Client: The target is ribosomal RNA small subunit methyltransferase E from Pseudomonadota.

Target sequence: MTAPPWFYGPGLKERPAFFDLAPEESRHLAGSRRLRVGDDITVFDGVGTTAAGQVLEMDSRQLKVRVALAGYQSVDEDLPRIHLMSAVPKGDRQSTLLDMATQLGMSDYTPLLCERSTSVPGERAAARWQRIMIEACKQSRRPWIPRIHSATGLKTVTTGKRSVRQMMIVADLTGGRMSQLSALYLDEIVLLVGPEGGFSSAEIDQIHEAGTTLVALGSTVLRTETAAVTLVSATLNFLRGRS

Starting minibinder: DDDDDDDREEIRKRIREELVIIPMILRFMKRSARNGEEDEEDRKDNLKRLKKALKKLAELLKKL

Here is the predicted structure of the unmutated complex.
């Protein structure tokens, strides 16, 4: 018997005994998952809380599903937070990036505006990306949905104030090995990934002047989404090795 | 009256909900105690939830 499927339900802070799923989640439950009254589910709020649920009532015509919730658990977010700031690749490559990075453990995402960027996020991108990340959390059973930040220029990122508990890493072929880093007592690791055409010479100068750590992910040139996913994975693997 | 019938059906619905949530709470409490994983704060919260559900069930039954 497999573990109960996950459904997104914001509003678990007050730990309600009974909860109505949103219409979209109700459609997934009744239609896509073909669950019935009495079936078990898990509900998560995206900010660390989960609850065991049982379907009480279903009305497919009105897209209404009511569940009973018990067995609440709250999980603090892991530290350090992994904040990916990447150029936005075109089309479904951005969807792949967010899906994979979310499953791996990315906590925050910022679209990075670079001189050689080929895509700029439109007004509706954040909502679309949120849905991608919600589905990735459901699949990977992560109770924390990554946060999406406003698009930001590289100069702003590299000239901003940083705490001693924040490290900034950039993927670059001229960088050193991840294993040579010292990362004690960090609250956040910021990961910078440029567009497919790379960072400009001026941008590389900004990165160096900011005191960032350059890391090579291998000996070959990687697409933006590949570099981003690899950097997230390498960073998390490095963090596990030092525990 | 039609209004009275609707009110009774709403009461019955709420009773059915309590009859679902109570066993769920009990099952979770039994599993946690057996595994030794329940801390004192969790035990108090689960007991509070159980008492609230039982009180609500008793109130609903009186209205029926």
């Amino acid at each position: 018997m497999t573990a109960p499927p996950w459904f997104y339900g914001p509003g678990l802070k007050e730990r309600p005994a009974f909860f109505d799923l949103a219409p979209e989640e109700s459609r997934h439950l009744a239609g896509s998952r073909r669950l019935r009254v009495g079936d078990d589910i898990t509900v998560f709020d995206g900010v660390g809380t989960t609850a065991a649920g049982q379907v009480l009532e279903m009305d497919s015509r009105q897209l209404k599903v009511r569940v009973a919730l018990a067995g609440y658990q709250s999980v603090d977010e892991d530290l350090p937070r992994i904040h990916l700031m990447s150029a936005v690749p075109k089309g479904d490559r951005q969807s792949t990036l967010l899906d994979m990075a979310t499953q791996l453990g990315m906590s925050d995402y910022t679209p990075l505006l670079c001189e050689r960027s080929t895509s700029v996020p439109g007004e509706r991108a954040a909502a679309r990306w949120q849905r991608i990340m919600i589905e990735a959390c459901k699949q990977s059973r992560r109770p924390w949905i990554p946060r999406i930040h406003s698009a930001t220029g590289l100069k702003t990122v590299t000239t901003g104030k940083r705490s001693v508990r924040q490290m900034m890493i950039v993927a670059d072929l001229t960088g050193g090995r991840m294993s040579q880093l010292s990362a004690l007592y960090l609250d956040e690791i910021v990961l910078l990934v440029g567009p497919e055409g790379g960072f400009s010479s001026a941008e590389i100068d900004q990165i160096h002047e900011a005191g960032t750590t350059l890391v090579a992910l291998g000996s070959t040139v990687l697409r933006t989404e590949t570099a981003a996913v690899t950097l997230v994975s390498a960073t998390l693997n490095f963090l596990r090795g030092r525990s | 009256d039609d209004d009275d019938d609707d009110d009774r059906e709403e009461i019955r619905k709420r009773i059915r909900e309590e009859l679902v949530i109570i066993p769920m709470i009990l099952r979770f409490m039994k599993r946690s105690a057996r595994n030794g994983e329940e801390d004192e704060e969790d035990r108090k919260d689960n007991l509070k939830r159980l008492k609230k559900a039982l009180k609500k069930l008793a109130e609903l039954l009186k209205k029926l």

Consultant: All structures and binding outcomes here are computed, not measured.

Client: The first round is E18L, where the binder's Glu18 rests against the target's Phe18. Does that make a better or a worse binder?

Consultant: A worse one, by prediction, so the starting design remains the reference. The variant has no reliable pose. Leucine might seem a natural partner for an aromatic ring, but greasiness alone apparently isn't enough.

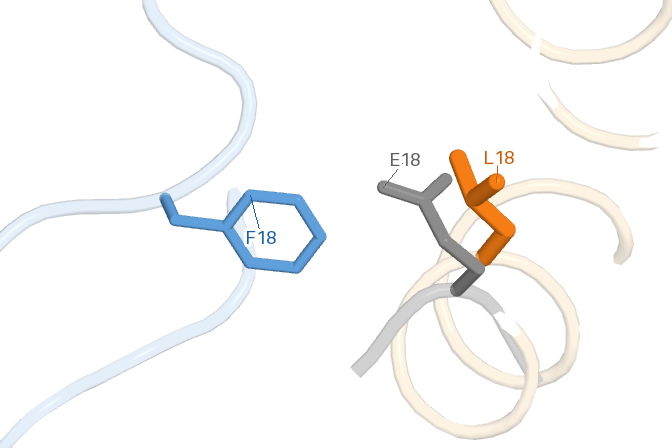
E18L beside the target's Phe18, with the old side chain gray, the new one orange and target residues blue. Dashes in these pictures mark polar contacts in a single prediction; the text follows the consensus of the predictions, so the two can differ.

Client: Our Asp7, in the first helix, has no steady target contact. What does D7K do to affinity?

Consultant: Predicted affinity holds steady, and the reference stands. Lys7 finds no partner either, which probably explains why reversing the charge matters so little.

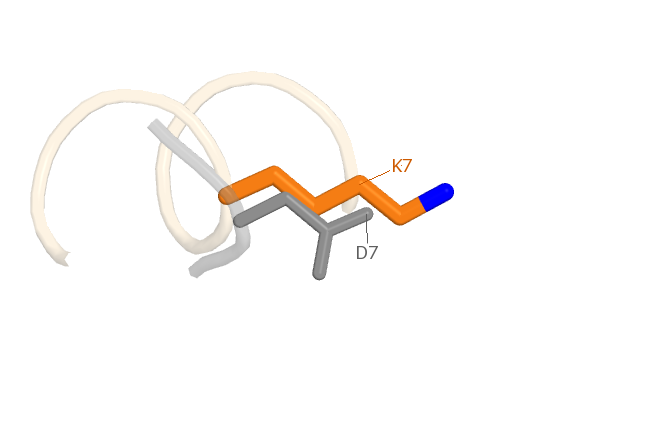
D7K, with no target residue close enough to draw.

Client: Next come E17G, V20T and F28L together. Our Glu17 lies against the target's Phe18, Leu56 and Arg66, salt-bridging that arginine despite nearby Glu57. Our Val20 touches its Leu56, and our Phe28 its Gly71. Is this an improvement?

Consultant: No, a large predicted regression, with no trustworthy pose. Glycine removes the salt bridge and tends to loosen helices, threonine adds polarity, and leucine gives up a ring. Any could contribute.

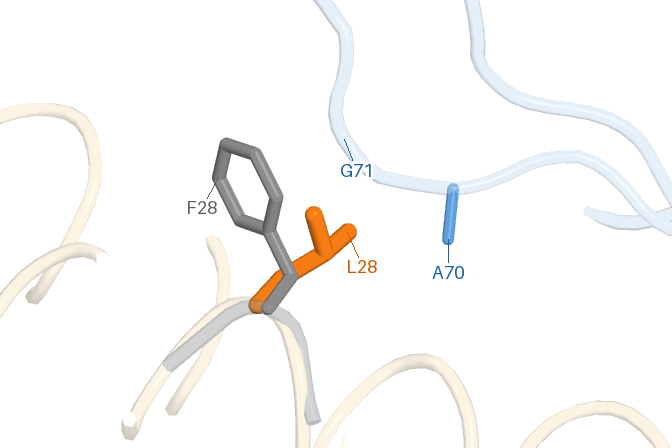
F28L, overlaid on the reference's pose, near the target's Ala70 and Gly71.

Client: Would V20I be worth keeping, at the valine that meets the target's Leu56?

Consultant: No, predicted binding declines, and the pose becomes uncertain. Isoleucine adds just one carbon, so room against this target strand may be tight.

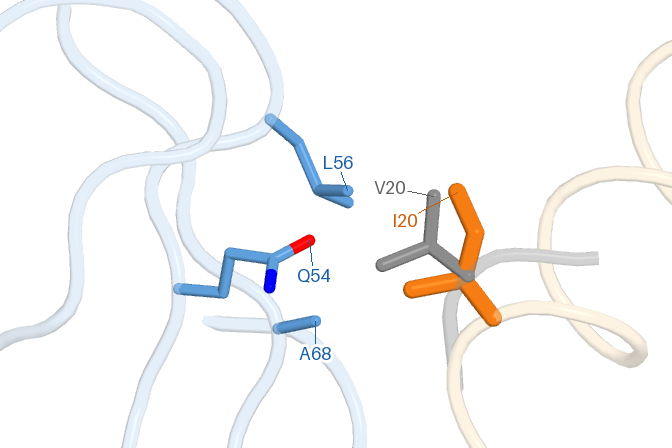
V20I among the target's Gln54, Leu56 and Ala68.

Client: Our Ile21 sits against the target's Phe18, Ala68 and Leu69. Does I21H give a better or a worse binder?

Consultant: A better one, as modelled, and it becomes the reference. His21 touches the target's Ala17, Phe18 and Ala68 and hydrogen-bonds to the backbone of Leu69. A flat ring may suit this spot better than a branched chain; the hydrogen bond isn't necessarily the cause.

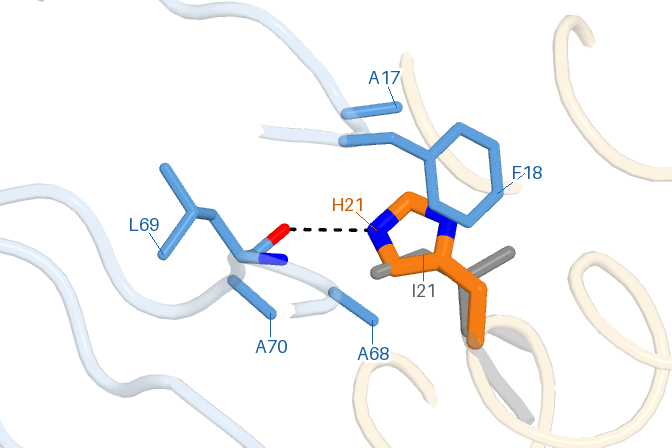
I21H among the target's Ala17, Phe18, Ala68, Leu69 and Ala70.

Client: What does E18I do to affinity? Our Glu18 still leans on the target's Phe18.

Consultant: It lowers predicted affinity, so Glu18 stays. Ile18 touches the same ring, so the contacts don't explain the drop. Both branched hydrocarbon side chains have now fared worse than glutamate.

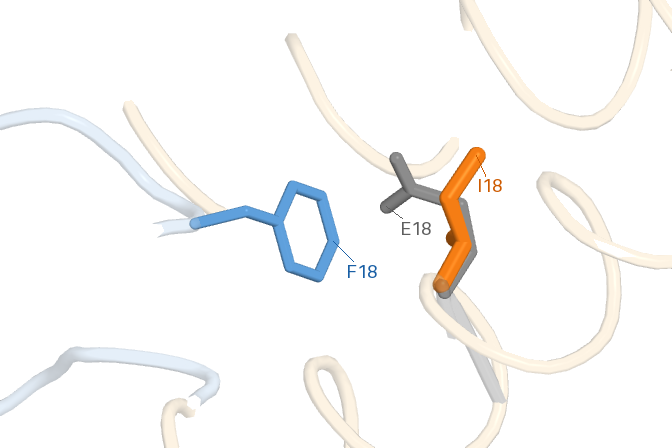
E18I next to the target's Phe18.

Client: Now take E18Y, R31K and D45E. Our Glu18 meets the target's Phe18, our Arg31 has no steady partner, and our Asp45, in the second helix, salt-bridges the target's Arg15. Is the variant an improvement?

Consultant: Yes, a predicted improvement, and all three enter the reference. Tyr18 lies against the target's Phe18, Lys31 stays unengaged, and Glu45 only grazes its Arg15. Two like-charge encounters disappear: our Arg14 with the target's Arg66, and our Arg49 with its Arg15, along with that pair's packing. Aromatic contact and reduced repulsion could both help, but no single substitution can take the credit.

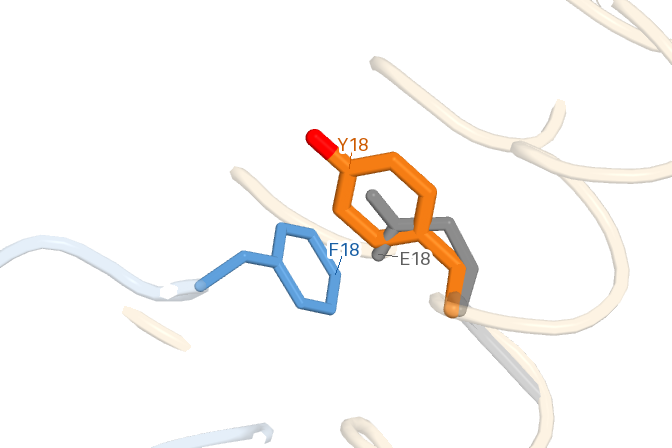
E18Y alongside the target's Phe18.

Client: Our Arg14 has no steady target contact. Would R14M be worth keeping?

Consultant: Not especially; predicted binding barely changes, so arginine stays. Met14 doesn't engage the target either, leaving its hydrophobic side chain little to contribute.

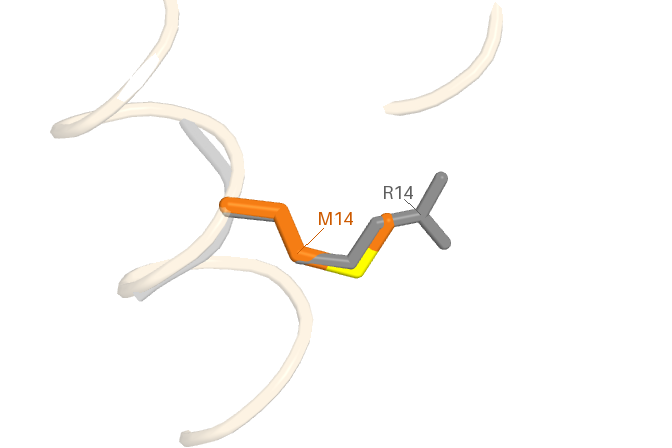
R14M, with no target residue within drawing range.

Client: Consider Y18F, V20F and F28L. Our Tyr18 touches the target's Phe18, our Val20 its Gln54 and Leu56, and our Phe28 its Ala52, Ala70 and Gly71. Better binder or worse?

Consultant: Far worse in the prediction, with no dependable pose. Crowding at position 20 would fit the V20I result, but the lost hydroxyl at 18 and the lost ring at 28 are also suspects.

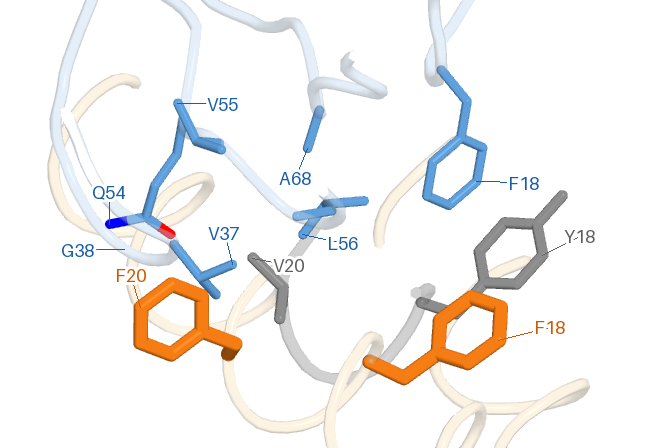
V20F and Y18F, with nearby target residues including Phe18, Gln54, Leu56 and Ala68.

Client: What does A58E do to affinity? Our Ala58 sits in the second helix without a steady target contact.

Consultant: Nothing meaningful is predicted, and the reference is unchanged. Glu58 also stays clear of the target, so its charge presumably goes unfelt.

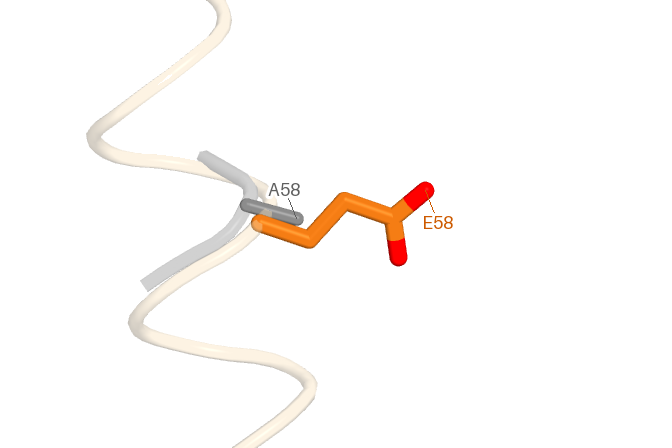
A58E, with no target residue near enough to show.

Client: Our Arg49 hydrogen-bonds to the backbone of the target's Arg15 and rests on its Tyr72. Is R49Y an improvement?

Consultant: No, a predicted regression. Tyr49 keeps both interactions and adds packing against the target's Arg15, so the contacts don't account for the loss. Arginine's charge or flexibility may suit these loops better than a rigid ring.

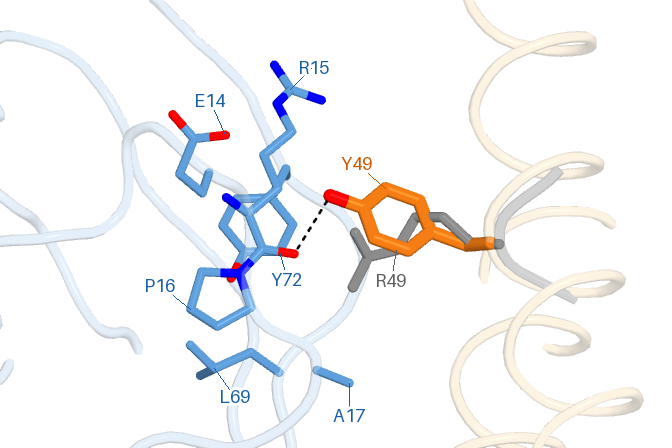
R49Y, with surrounding target residues including Glu14, Arg15 and Tyr72.

Client: Would Y18K be worth keeping, where our tyrosine meets the target's Phe18?

Consultant: No, predicted binding declines sharply, and no convincing pose emerges. Lysine removes the ring-to-ring contact and adds a positive charge, and either may hurt. This single substitution supports a real role for Tyr18.

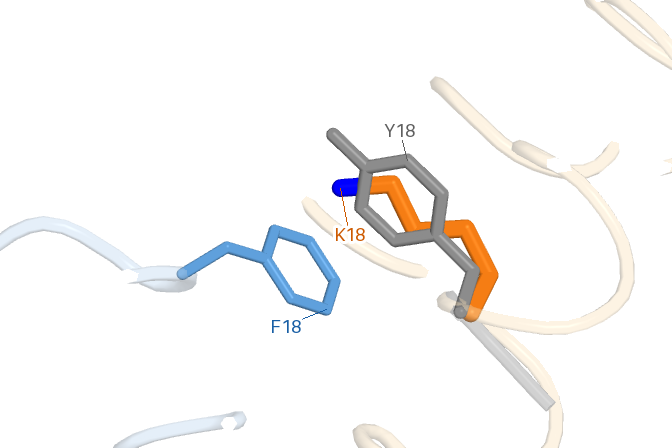
Y18K beside the target's Phe18.

Client: Next are R27K, F28Y and R49W. Our Arg27 just brushes the target's Gln54, and our Phe28 covers its Ala52, Ala70 and Gly71. Our Arg49 contacts its Arg15 backbone and Tyr72. Is the binder better or worse?

Consultant: Much worse, as computed. Lys27 has no steady contact, and Tyr28 keeps the target's Ala52 and Gly71 but loses Ala70. Trp49 spreads over the target's Arg15, Pro16, Ala17 and Tyr72 without the backbone hydrogen bond. That echoes the earlier ring at 49, though the blame can't be divided.

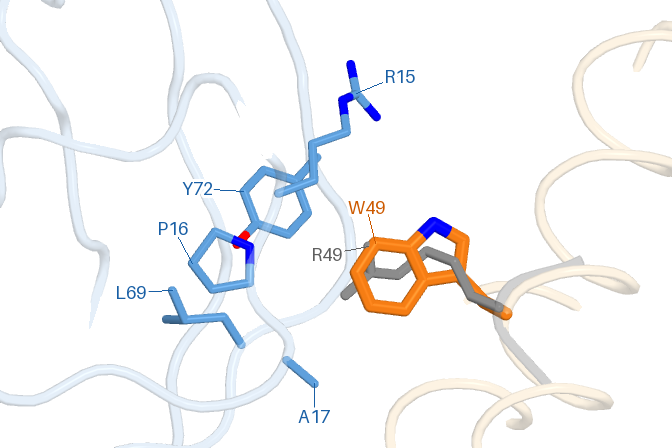
R49W among the target's Arg15, Pro16, Ala17, Leu69 and Tyr72.

Client: Our His21 touches the target's Ala17, Phe18 and Ala68 and hydrogen-bonds to its Leu69 backbone. What does H21F do to affinity?

Consultant: Predicted affinity holds about level, so histidine stays. The new phenylalanine nestles against the target's Ala17, Phe18 and Leu69 with no hydrogen bond. That suggests the flat ring matters most, or that phenylalanine's packing compensates for the missing bond.

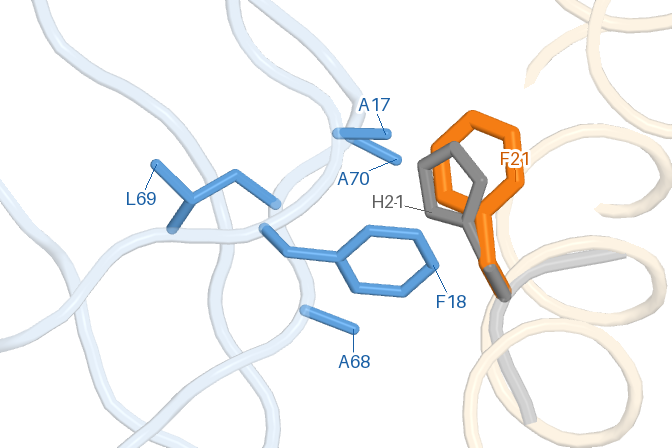
H21F among the target's Ala17, Phe18, Ala68, Leu69 and Ala70.

Client: Is E17I an improvement? Our Glu17 contacts the target's Phe18 and Leu56 and salt-bridges Arg66, but sits near its like-charged Glu57.

Consultant: No, a large predicted regression, without a reliable pose. Isoleucine could suit the hydrophobic neighbors and removes the repulsion, but it cannot pair with the target's Arg66. The salt bridge probably outweighs both benefits.

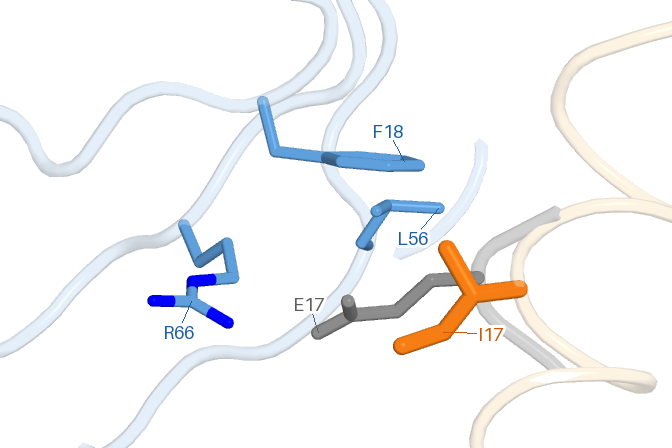
E17I near the target's Phe18, Leu56 and Arg66.

Client: Would E17H be worth keeping, at that same glutamate paired with the target's Arg66?

Consultant: No, predicted binding falls steeply, and the pose is again uncertain. Histidine can hydrogen-bond but offers no negative charge. Every replacement tried here removes the carboxylate and fares poorly, which points to that group as the requirement.

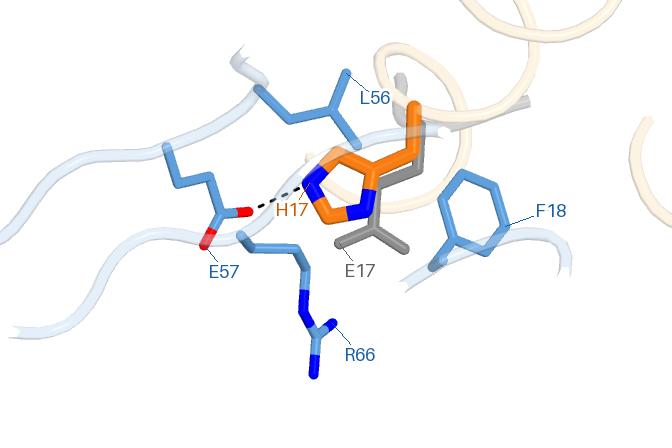
E17H near the target's Phe18, Leu56, Glu57 and Arg66.

Client: Our Ile25 only skims the target's Ala70. Does I25S make a better or a worse binder?

Consultant: A better one, by prediction, and it becomes the reference. Ser25 still just skims that alanine; the changes lie elsewhere. Our Asp42 now salt-bridges the target's Arg15, touches its Gln73 and hydrogen-bonds to its Ser74 backbone. Meanwhile our His21, Met24 and Phe28 lose packing against its Ala68, Leu69 and Ala70, respectively. The smaller side chain may let the binder settle differently, bringing its second helix toward the target's loops.

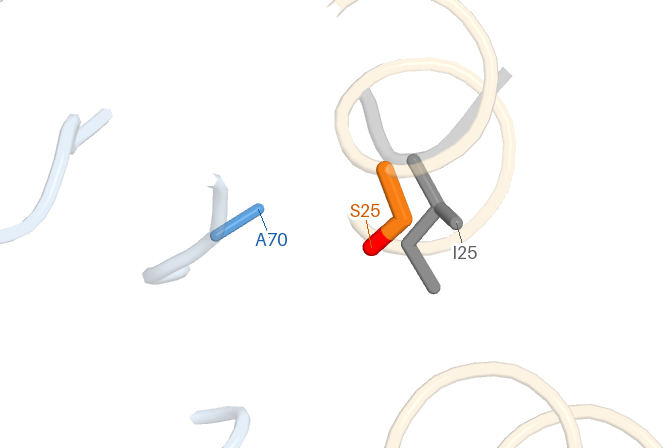
I25S next to the target's Ala70.

Client: Which design is best overall?

Consultant: This latest reference, carrying E18Y, I21H, I25S, R31K and D45E. It is predicted to bind far better than the start, with a confidently modelled interface.

Final sequence: DDDDDDDREEIRKRIREYLVHIPMSLRFMKKSARNGEEDEEDRKENLKRLKKALKKLAELLKKL

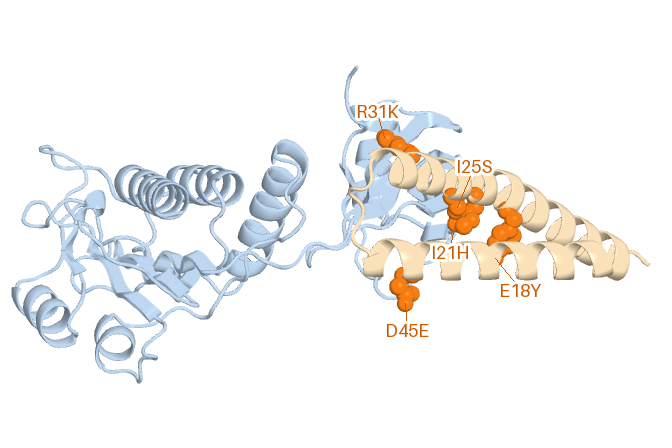
The final complex, with the target pale blue, the binder pale orange and side chains that differ from the start as orange spheres.

Client: So what does this target want from a binder?

Consultant: The predictions favor a first helix that lays hydrophobic and aromatic side chains across the target's strands, flanked by salt bridges. They favor glutamate at binder position 17 for the target's Arg66, tyrosine at 18 against its Phe18, and compact valine at 20 against its Leu56. Position 21 does well with a ring, histidine or phenylalanine, and 25 with small serine. Our Lys13 pairs with the target's Glu57, Met24 covers its Gly53, Gln54, Ala68 and Ala70, and Phe28 covers its Ala52 and Gly71, though none of these three was tested alone.

On the second helix, the modelled interface is largely polar. Our Asp42, Glu45, Asn46 and Arg49 surround the target's Arg15, with Asn46 also engaging its Tyr72 and Arg49 salt-bridging its Glu14.

The predictions argue against losing the acid at 17, putting leucine, isoleucine or lysine at 18, enlarging 20, or placing an aromatic ring at 49. The substitutions at 7, 14 and 58, which lack steady target contacts, make little predicted difference.